# A nanobody against a secreted Streptomyces protein

The surface covered by this nanobody combined a helix bearing both charged and nonpolar side chains with neighbouring strands and loops rich in hydrophobic residues. It belonged to a secreted protein or lipoprotein from Streptomyces, possibly a single domain of it.

Target sequence: MPSKSVDPTAASKGSVLAVYGHYWEEQVKAYAKADTKDTDLRKYATKEALGRSIADALSLKQAGNVMRGAPTSDAKVTSIDLDKKTAVIRDCLDVSRWETVEKKSGKVLPFGQGALTRYETVASAEKWGAKWLITKVEPRETGC

Starting nanobody: EVQLVESGGGLVQAGGSLRLSCVASGITISGKRYAWYRQPPGNERDWVATIMVFMQLYADSVKGRFTVSRDNAKNTLYLQMNSLEPEDTATYYCWDVENDIWGQGTLVTVSS

Here is the predicted structure of the unmutated complex.
Amino acid sequence: MPSKSVDPTAASKGSVLAVYGHYWEEQVKAYAKADTKDTDLRKYATKEALGRSIADALSLKQAGNVMRGAPTSDAKVTSIDLDKKTAVIRDCLDVSRWETVEKKSGKVLPFGQGALTRYETVASAEKWGAKWLITKVEPRETGC
Amino acid sequence: EVQLVESGGGLVQAGGSLRLSCVASGITISGKRYAWYRQPPGNERDWVATIMVFMQLYADSVKGRFTVSRDNAKNTLYLQMNSLEPEDTATYYCWDVENDIWGQGTLVTVSS
Repeated sequence: MPSKSVDPTAASKGSVLAVYGHYWEEQVKAYAKADTKDTDLRKYATKEALGRSIADALSLKQAGNVMRGAPTSDAKVTSIDLDKKTAVIRDCLDVSRWETVEKKSGKVLPFGQGALTRYETVASAEKWGAKWLITKVEPRETGC
Repeated sequence: EVQLVESGGGLVQAGGSLRLSCVASGITISGKRYAWYRQPPGNERDWVATIMVFMQLYADSVKGRFTVSRDNAKNTLYLQMNSLEPEDTATYYCWDVENDIWGQGTLVTVSS
């Protein structure tokens, strides 16, 4: 049976992108309540990526803020090495509809002066056992 | 060899404004978390504001009066302080959260 245009890594790239999407979905849940408890964040992230998400949720809690909405992603796997069990994701992340809200007042806080709300992000993933996990996320603060 | 250097402090009358700067060297600030803290005379450091890639967070005491920002081209963080009150008198520090590096501080004195 001929396998036209099938990338032999296509299934693994699909799995990496699914995990990347879930990683952002779990952050949306965590930041909506400023707490990573009762989320699946640890199923999709580890190392620096997990630590960053936990720290950001804690910062929101300390400030009395939560987030509403969600980012949108335009991600591609730009490299994958099945022997080393690593992958790199490049994304154009749009956070313009992911708003910070003051809990007590319901006030939507403005984005900071000069902040990019649509920017390049490079993420790293590793396969641990049978599962891909996001290990690092590096915002580039370069428009896209 | 990472270094943060704050500047822009000084004496200002109540109701006035100041802009503090924090220039980073040995690292790039793009994509990283930075915070401003202040230490009033005879007191411990208090959190003022944190800037991340897409959100800025503020202590209740400064909300609506202070704005944190960054200029990646100049590798510099800013704290714009408006409607200053005598209670804002403190030494202000910037902090690189990821690397746990503090600047030397810049003194702000707000007179009544």

All structures and effects on binding described here came from computation, and none from experiment. Residues are numbered sequentially along each chain, without an antibody numbering scheme. Each trial mutated the nanobody's parent sequence, meaning the best design up to that point.

## CDR2 and the hydrophobic surface

Trial 1 made Phe54→Leu in CDR2, where the ring had rested against the target's Met67, Val95 and Trp98. Following this mutation, the target was predicted to be bound far worse than by the parent sequence. The model could not place the variant reliably. Leucine is smaller than phenylalanine and perhaps fitted the patch poorly with these particular neighbours.

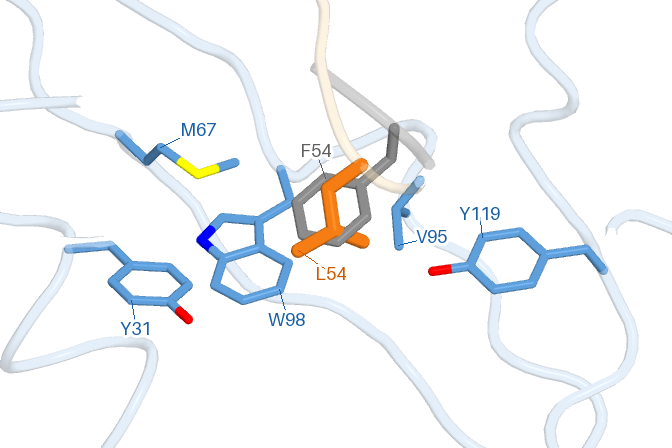
Phe54→Leu near Met67, Val95 and Trp98, with the old side chain gray, the new one orange and target residues blue. Only one of the repeated predictions is pictured each time, with dashes for its possible hydrogen bonds; the text goes by what most predictions agree on, which may be fewer bonds.

Trial 2 made Gln56→Ile, at a residue lying against the target's loop residue Gly112. According to the prediction, the binder became no better or worse at holding the target, and the mutation was not kept. Isoleucine also touched Gly112, suggesting that this contact did not need a polar side chain.

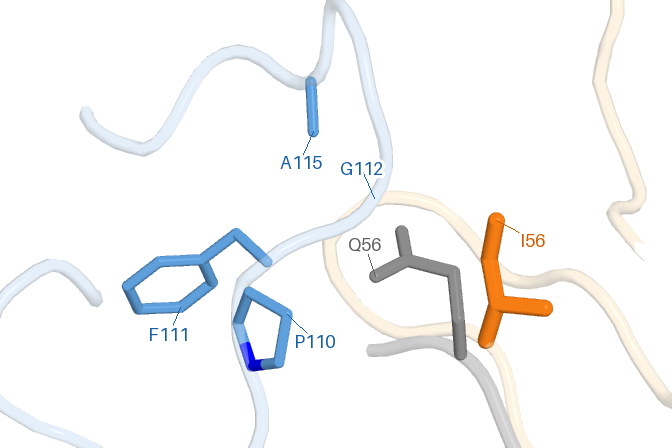
Gln56→Ile beside the target's Pro110, Phe111 and Gly112.

Trial 3 made Leu57→Ala, shortening a side chain that met the target's helix at Ser59, Leu60 and Ala63. The sequence containing it bound more loosely in the model and was dropped. No dependable binding arrangement emerged. A lone methyl group probably offered neither leucine's reach nor a hydrogen bond in compensation.

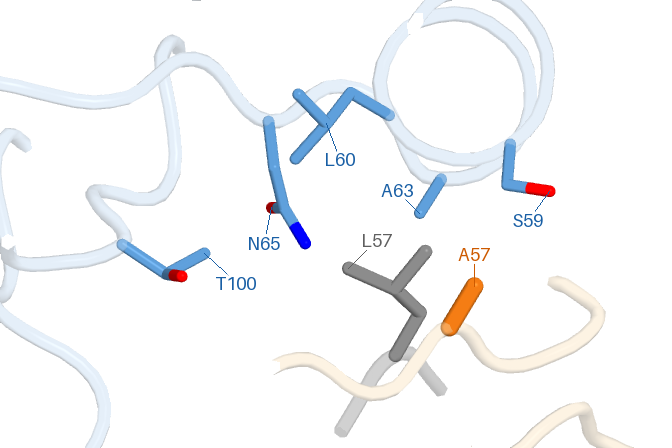
Leu57→Ala near the target's Ser59, Leu60 and Ala63.

## CDR1 and the neighbouring CDR2 contacts

Trial 4 made Ser30→Gln in CDR1, where serine had hydrogen-bonded to the target's Glu141. This variant's predicted binding outperformed the parent sequence, and it became the new parent. Glutamine bonded to the backbone of Arg140 and lay along Arg140 and Glu141, while the binder's Val53 also gained contact with Glu141. The longer side chain apparently supplied packing as well as a polar tip.

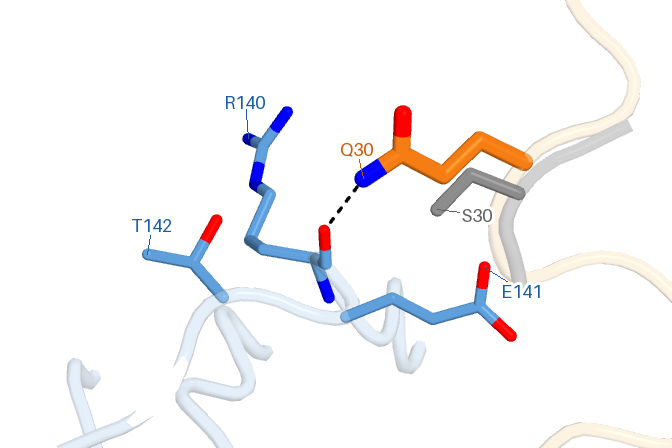
Ser30→Gln beside the target's Arg140, Glu141 and Thr142.

Trial 5 combined Gly31→Gln, Val53→Thr and Leu57→Ile. On the target, Gly31 had grazed Arg52, Pro139 and Glu141; Val53 had touched Tyr119, Pro139 and Glu141; and Leu57 had met the helix. Following these mutations, the target was expected to be bound far worse, so all were discarded. The complex could not be modelled with confidence. Crowding at 31, polarity at 53 or altered branching at 57 could each have been responsible.

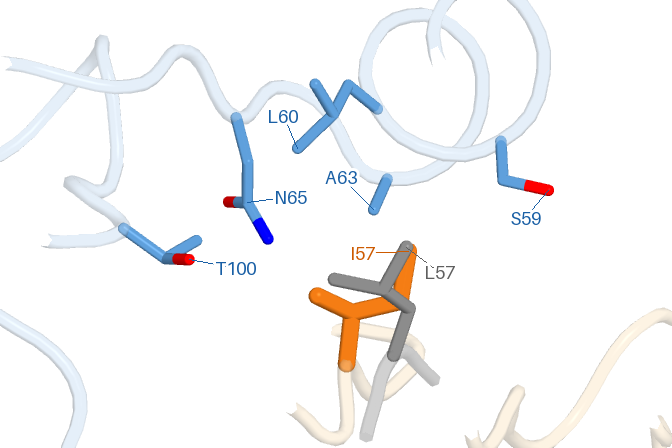
Leu57→Ile near the target's Ser59, Leu60, Ala63 and Asn65.

Trial 6 repeated Phe54→Leu, now alongside Gln30, with the ring contacting the target's Met67, Val95, Trp98, Phe111 and Tyr119. According to the prediction, the mutation made the binder far worse at holding the target, and it was rejected. Placement was again uncertain, so Gln30 had evidently not made this lone substitution tolerable.

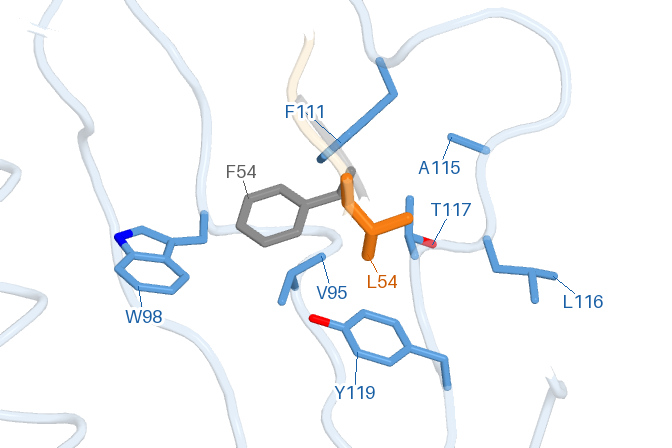
Phe54→Leu among the target's Val95, Trp98, Phe111 and Tyr119.

## The face of the helix

Trial 7 made Arg33→Asn in CDR1, replacing the salt-bridge partner of the target's Asp56. The sequence containing it was predicted to bind more tightly and was carried forward. Asparagine hydrogen-bonded to Asp56, and in CDR3, Val97 and Glu98 gained packing against the target's Ala55 and Arg52, respectively. The shorter side chain may have let the helix settle closer, which would outweigh losing a charge pair.

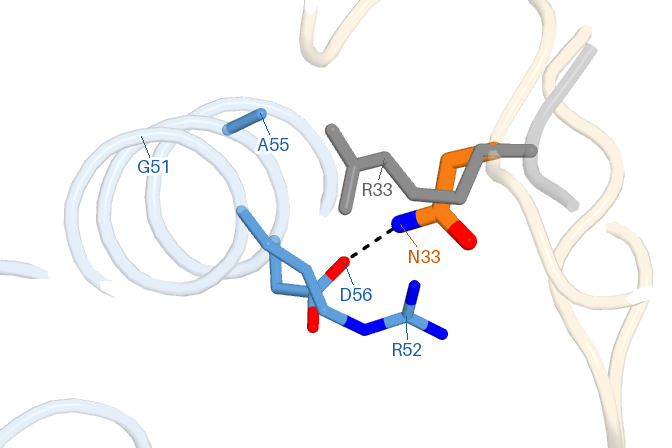
Arg33→Asn facing the target's Arg52, Ala55 and Asp56.

Trial 8 paired Met55→Ile with Leu57→Gln; the old residues had touched the target's Thr100 and Ser59, respectively. The variant's computed binding surpassed that of the parent sequence, and both mutations were kept. Ile55 reached Leu109 as well as Thr100. Gln57 rested on Ala63 and hydrogen-bonded to Asn65 and the Ser59 backbone. The binder's Asn33 and Met52 also engaged Ser59, and Gln30 bonded to the Pro139 backbone, although Glu98 lost its salt bridge to Arg52. The added contacts plausibly explained the gain, but neither mutation could be credited alone.

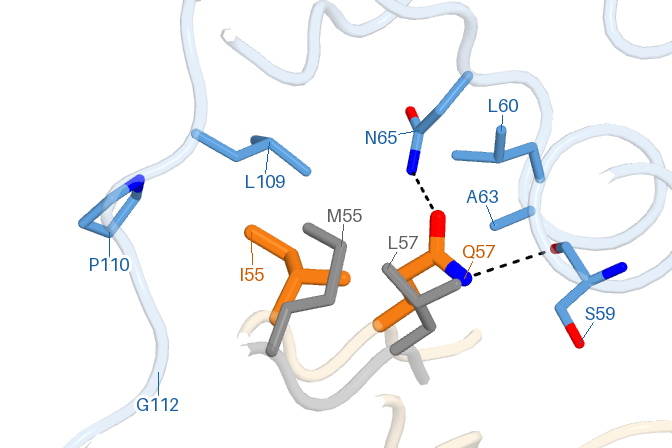
Leu57→Gln and Met55→Ile near the target's Ser59, Ala63, Asn65 and Leu109.

Trial 9 combined Gly31→Leu, Ile55→Lys and Gln57→Arg. The backbone of Gly31 had bonded to the target's Arg52, while Ile55 and Gln57 had made the contacts just described. Following these mutations, the target was predicted to be bound far worse, and the parent sequence stayed. No trustworthy complex was obtained. Bulk at 31 or positive charges against largely uncharged surfaces were possible causes, which this trial could not separate.

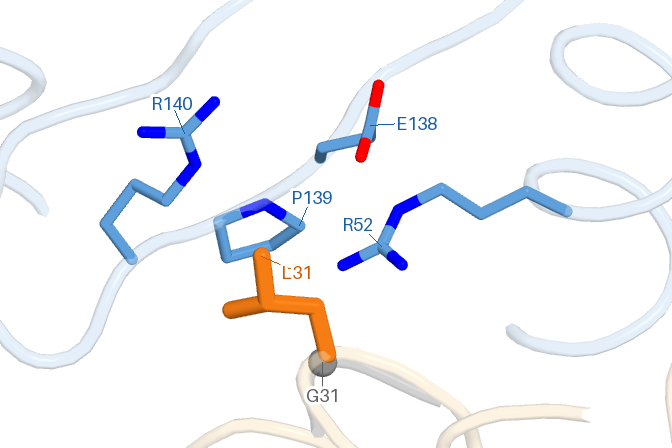
Gly31→Leu near the target's Arg52, Pro139 and Arg140, with the variant laid onto the earlier design's pose.

## The hydrophobic patch and the helix margins

Trial 10 made Val53→Ile, at a residue nestled against the target's Tyr119 and Pro139. According to the prediction, the binder held the target about as well as before, so valine stayed. Isoleucine kept the same partners, its extra carbon apparently accommodated without much benefit.

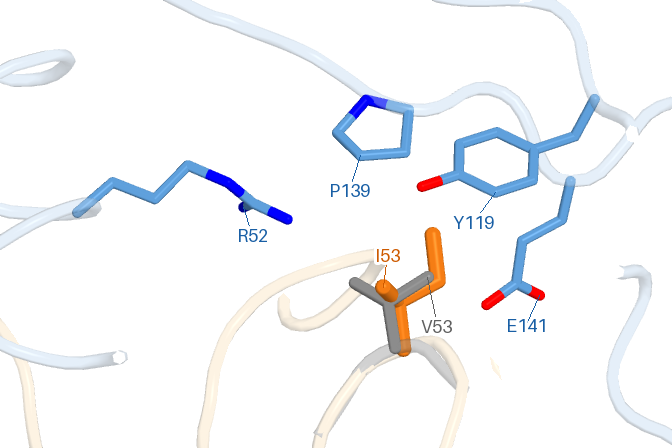
Val53→Ile against the target's Tyr119 and Pro139.

Trial 11 paired Phe54→Tyr with Val97→Tyr. Phe54 had touched the target's Met67, Val95 and Phe111 and shared a backbone hydrogen bond with Gly112; Val97 had touched Ala55. The sequence containing both bound far more loosely in the model and was discarded. Tyr54 lost the Phe111 contact, while Tyr97 added a hydrogen bond to Asp56. The binder's Gln57 gained a bond to Ser59, but Asn33 and Met52 lost hold of that residue, and Gln30 lost its bond to Pro139. Either larger side chain may have shifted the fit.

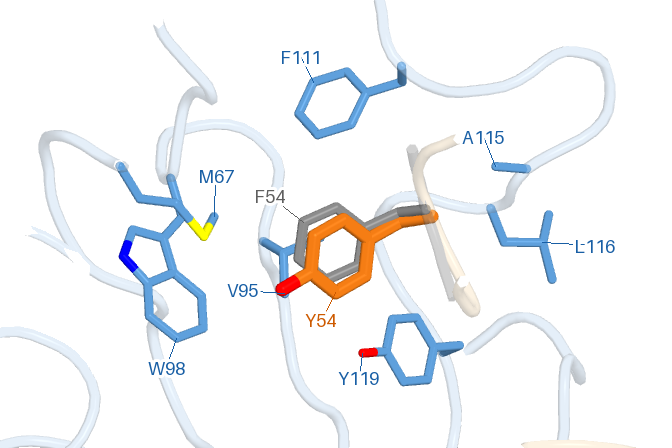
Phe54→Tyr near the target's Met67, Val95 and Phe111.

Trial 12 made Gln57→Ser, where glutamine had engaged the target's Ser59, Ala63 and Asn65. This variant's predicted binding paralleled the parent sequence, which was retained. Serine preserved only the hydrogen bond to Asn65, and the binder's Ile55 lost contact with Leu109. That bond perhaps allowed a small residue to suffice here.

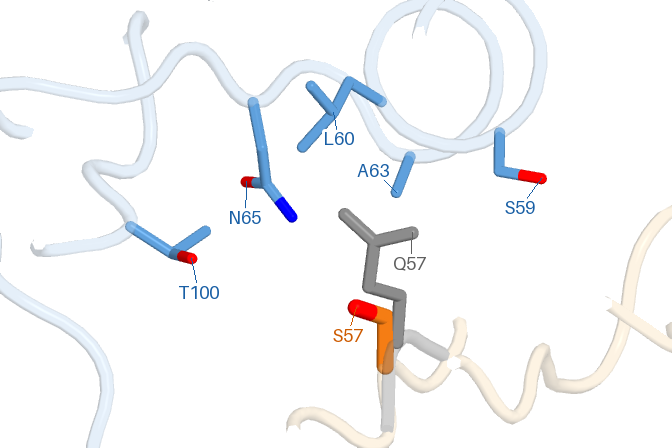
Gln57→Ser near the target's Ser59, Ala63 and Asn65.

Trial 13 made Glu98→Asp in CDR3, where glutamate had lain against the target's Gly51 and Arg52. Following the mutation, the target was expected to be bound worse, so glutamate stayed. Aspartate formed a salt bridge with Arg52 but left Gly51. The binder's Gln57 gained contact with Leu60, whereas Asn33 and Met52 disengaged from Ser59, and Ile55 from Leu109. The new charge pair seemingly did not repay these losses.

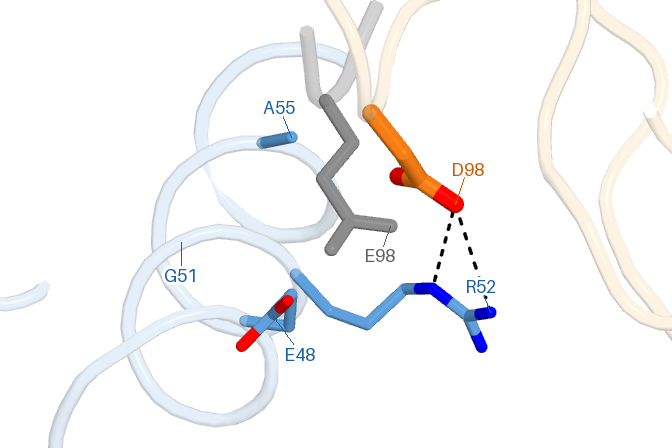
Glu98→Asp beside the target's Gly51 and Arg52.

Trial 14 combined Gly31→Ser, Val53→Ile and Phe54→Leu. On the target, the Gly31 backbone had bonded to Arg52, Val53 had touched Tyr119 and Pro139, and Phe54 had engaged Met67, Val95, Phe111 and Gly112. According to the prediction, these mutations made the binder better at holding the target, and all were adopted. Ser31 kept the backbone bond and added packing on Pro139, while Ile53 kept valine's partners. Leu54 retained all its predecessor's partners except Met67. The binder's Ile55 lost Leu109, and Gln56 lost Gly112 and a bond to the Gln113 backbone. These contacts did not clearly explain the gain. Leu54 had fared badly alone in earlier parents, so its effect probably depended on the surrounding sequence.

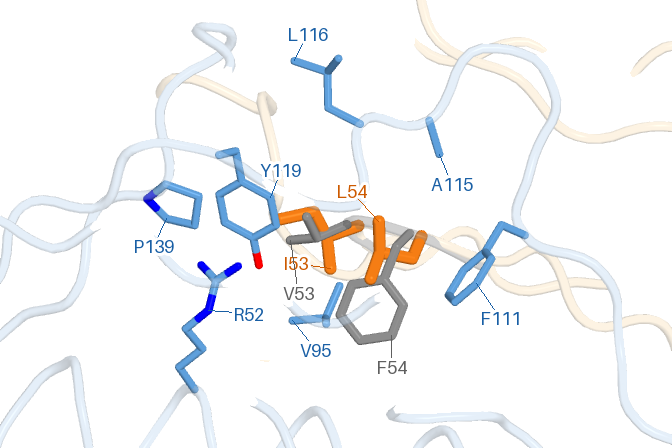
Phe54→Leu and Val53→Ile near the target's Val95, Phe111, Tyr119 and Pro139.

Trial 15 made Gln57→Met, replacing a residue that touched the target's Ala63 and hydrogen-bonded to Ser59 and Asn65. The sequence containing it was predicted to bind more tightly and was kept. Methionine lay across Ser59, Leu60, Ala63 and Asn65. The binder's Leu54 also reached Ala115 and Thr117, and Ile55 regained Leu109. A flexible, nonpolar chain apparently fitted the helix well enough to offset the lost hydrogen bonds.

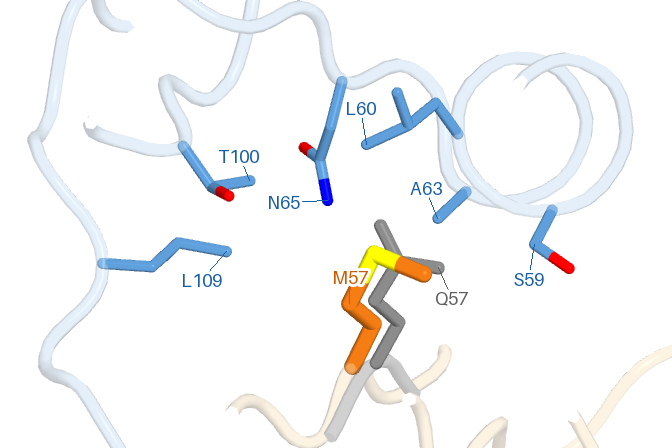
Gln57→Met against the target's Ser59, Leu60, Ala63 and Asn65.

## The whole interface

This last variant was the best overall, with a confidently modelled interface and predicted binding far better than the start. It carried Ser30→Gln, Gly31→Ser, Arg33→Asn, Val53→Ile, Phe54→Leu, Met55→Ile and Leu57→Met.

Final nanobody: EVQLVESGGGLVQAGGSLRLSCVASGITIQSKNYAWYRQPPGNERDWVATIMILIQMYADSVKGRFTVSRDNAKNTLYLQMNSLEPEDTATYYCWDVENDIWGQGTLVTVSS

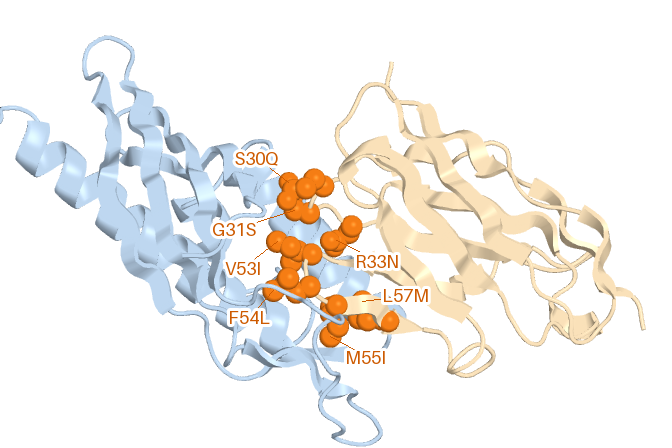
The final complex, with the target pale blue, the binder pale orange and side chains that differ from the start as orange spheres.

The predictions favored a nonpolar CDR2 at the centre: Met52 and Met57 on the target's helix, valine or isoleucine at 53 against Tyr119 and Pro139, Leu54 against Val95 and Phe111, and Ile55 against Thr100 and Leu109. In CDR1 they favored neutral polar residues, with Gln30 reaching the loop around Pro139, a small residue at 31 beside Arg52, and Asn33 bonding to Asp56 and Ser59. CDR3's Val97 and Glu98 covered the helix at Ala55 and Gly51, while the framework's Asp60 and Lys63 paired with the target's Lys104 and Glu102.

The predictions disfavored alanine at 57, aspartate at 98 and leucine at 54 as a lone change in the early sequences. Larger residues at 31, threonine at 53, positive charges at 55 and 57, isoleucine at 57 and tyrosines at 54 and 97 appeared only in unfavorable combinations, so their individual costs remained uncertain. Overall, close packing and well-placed hydrogen bonds were favored over salt bridges to the helix.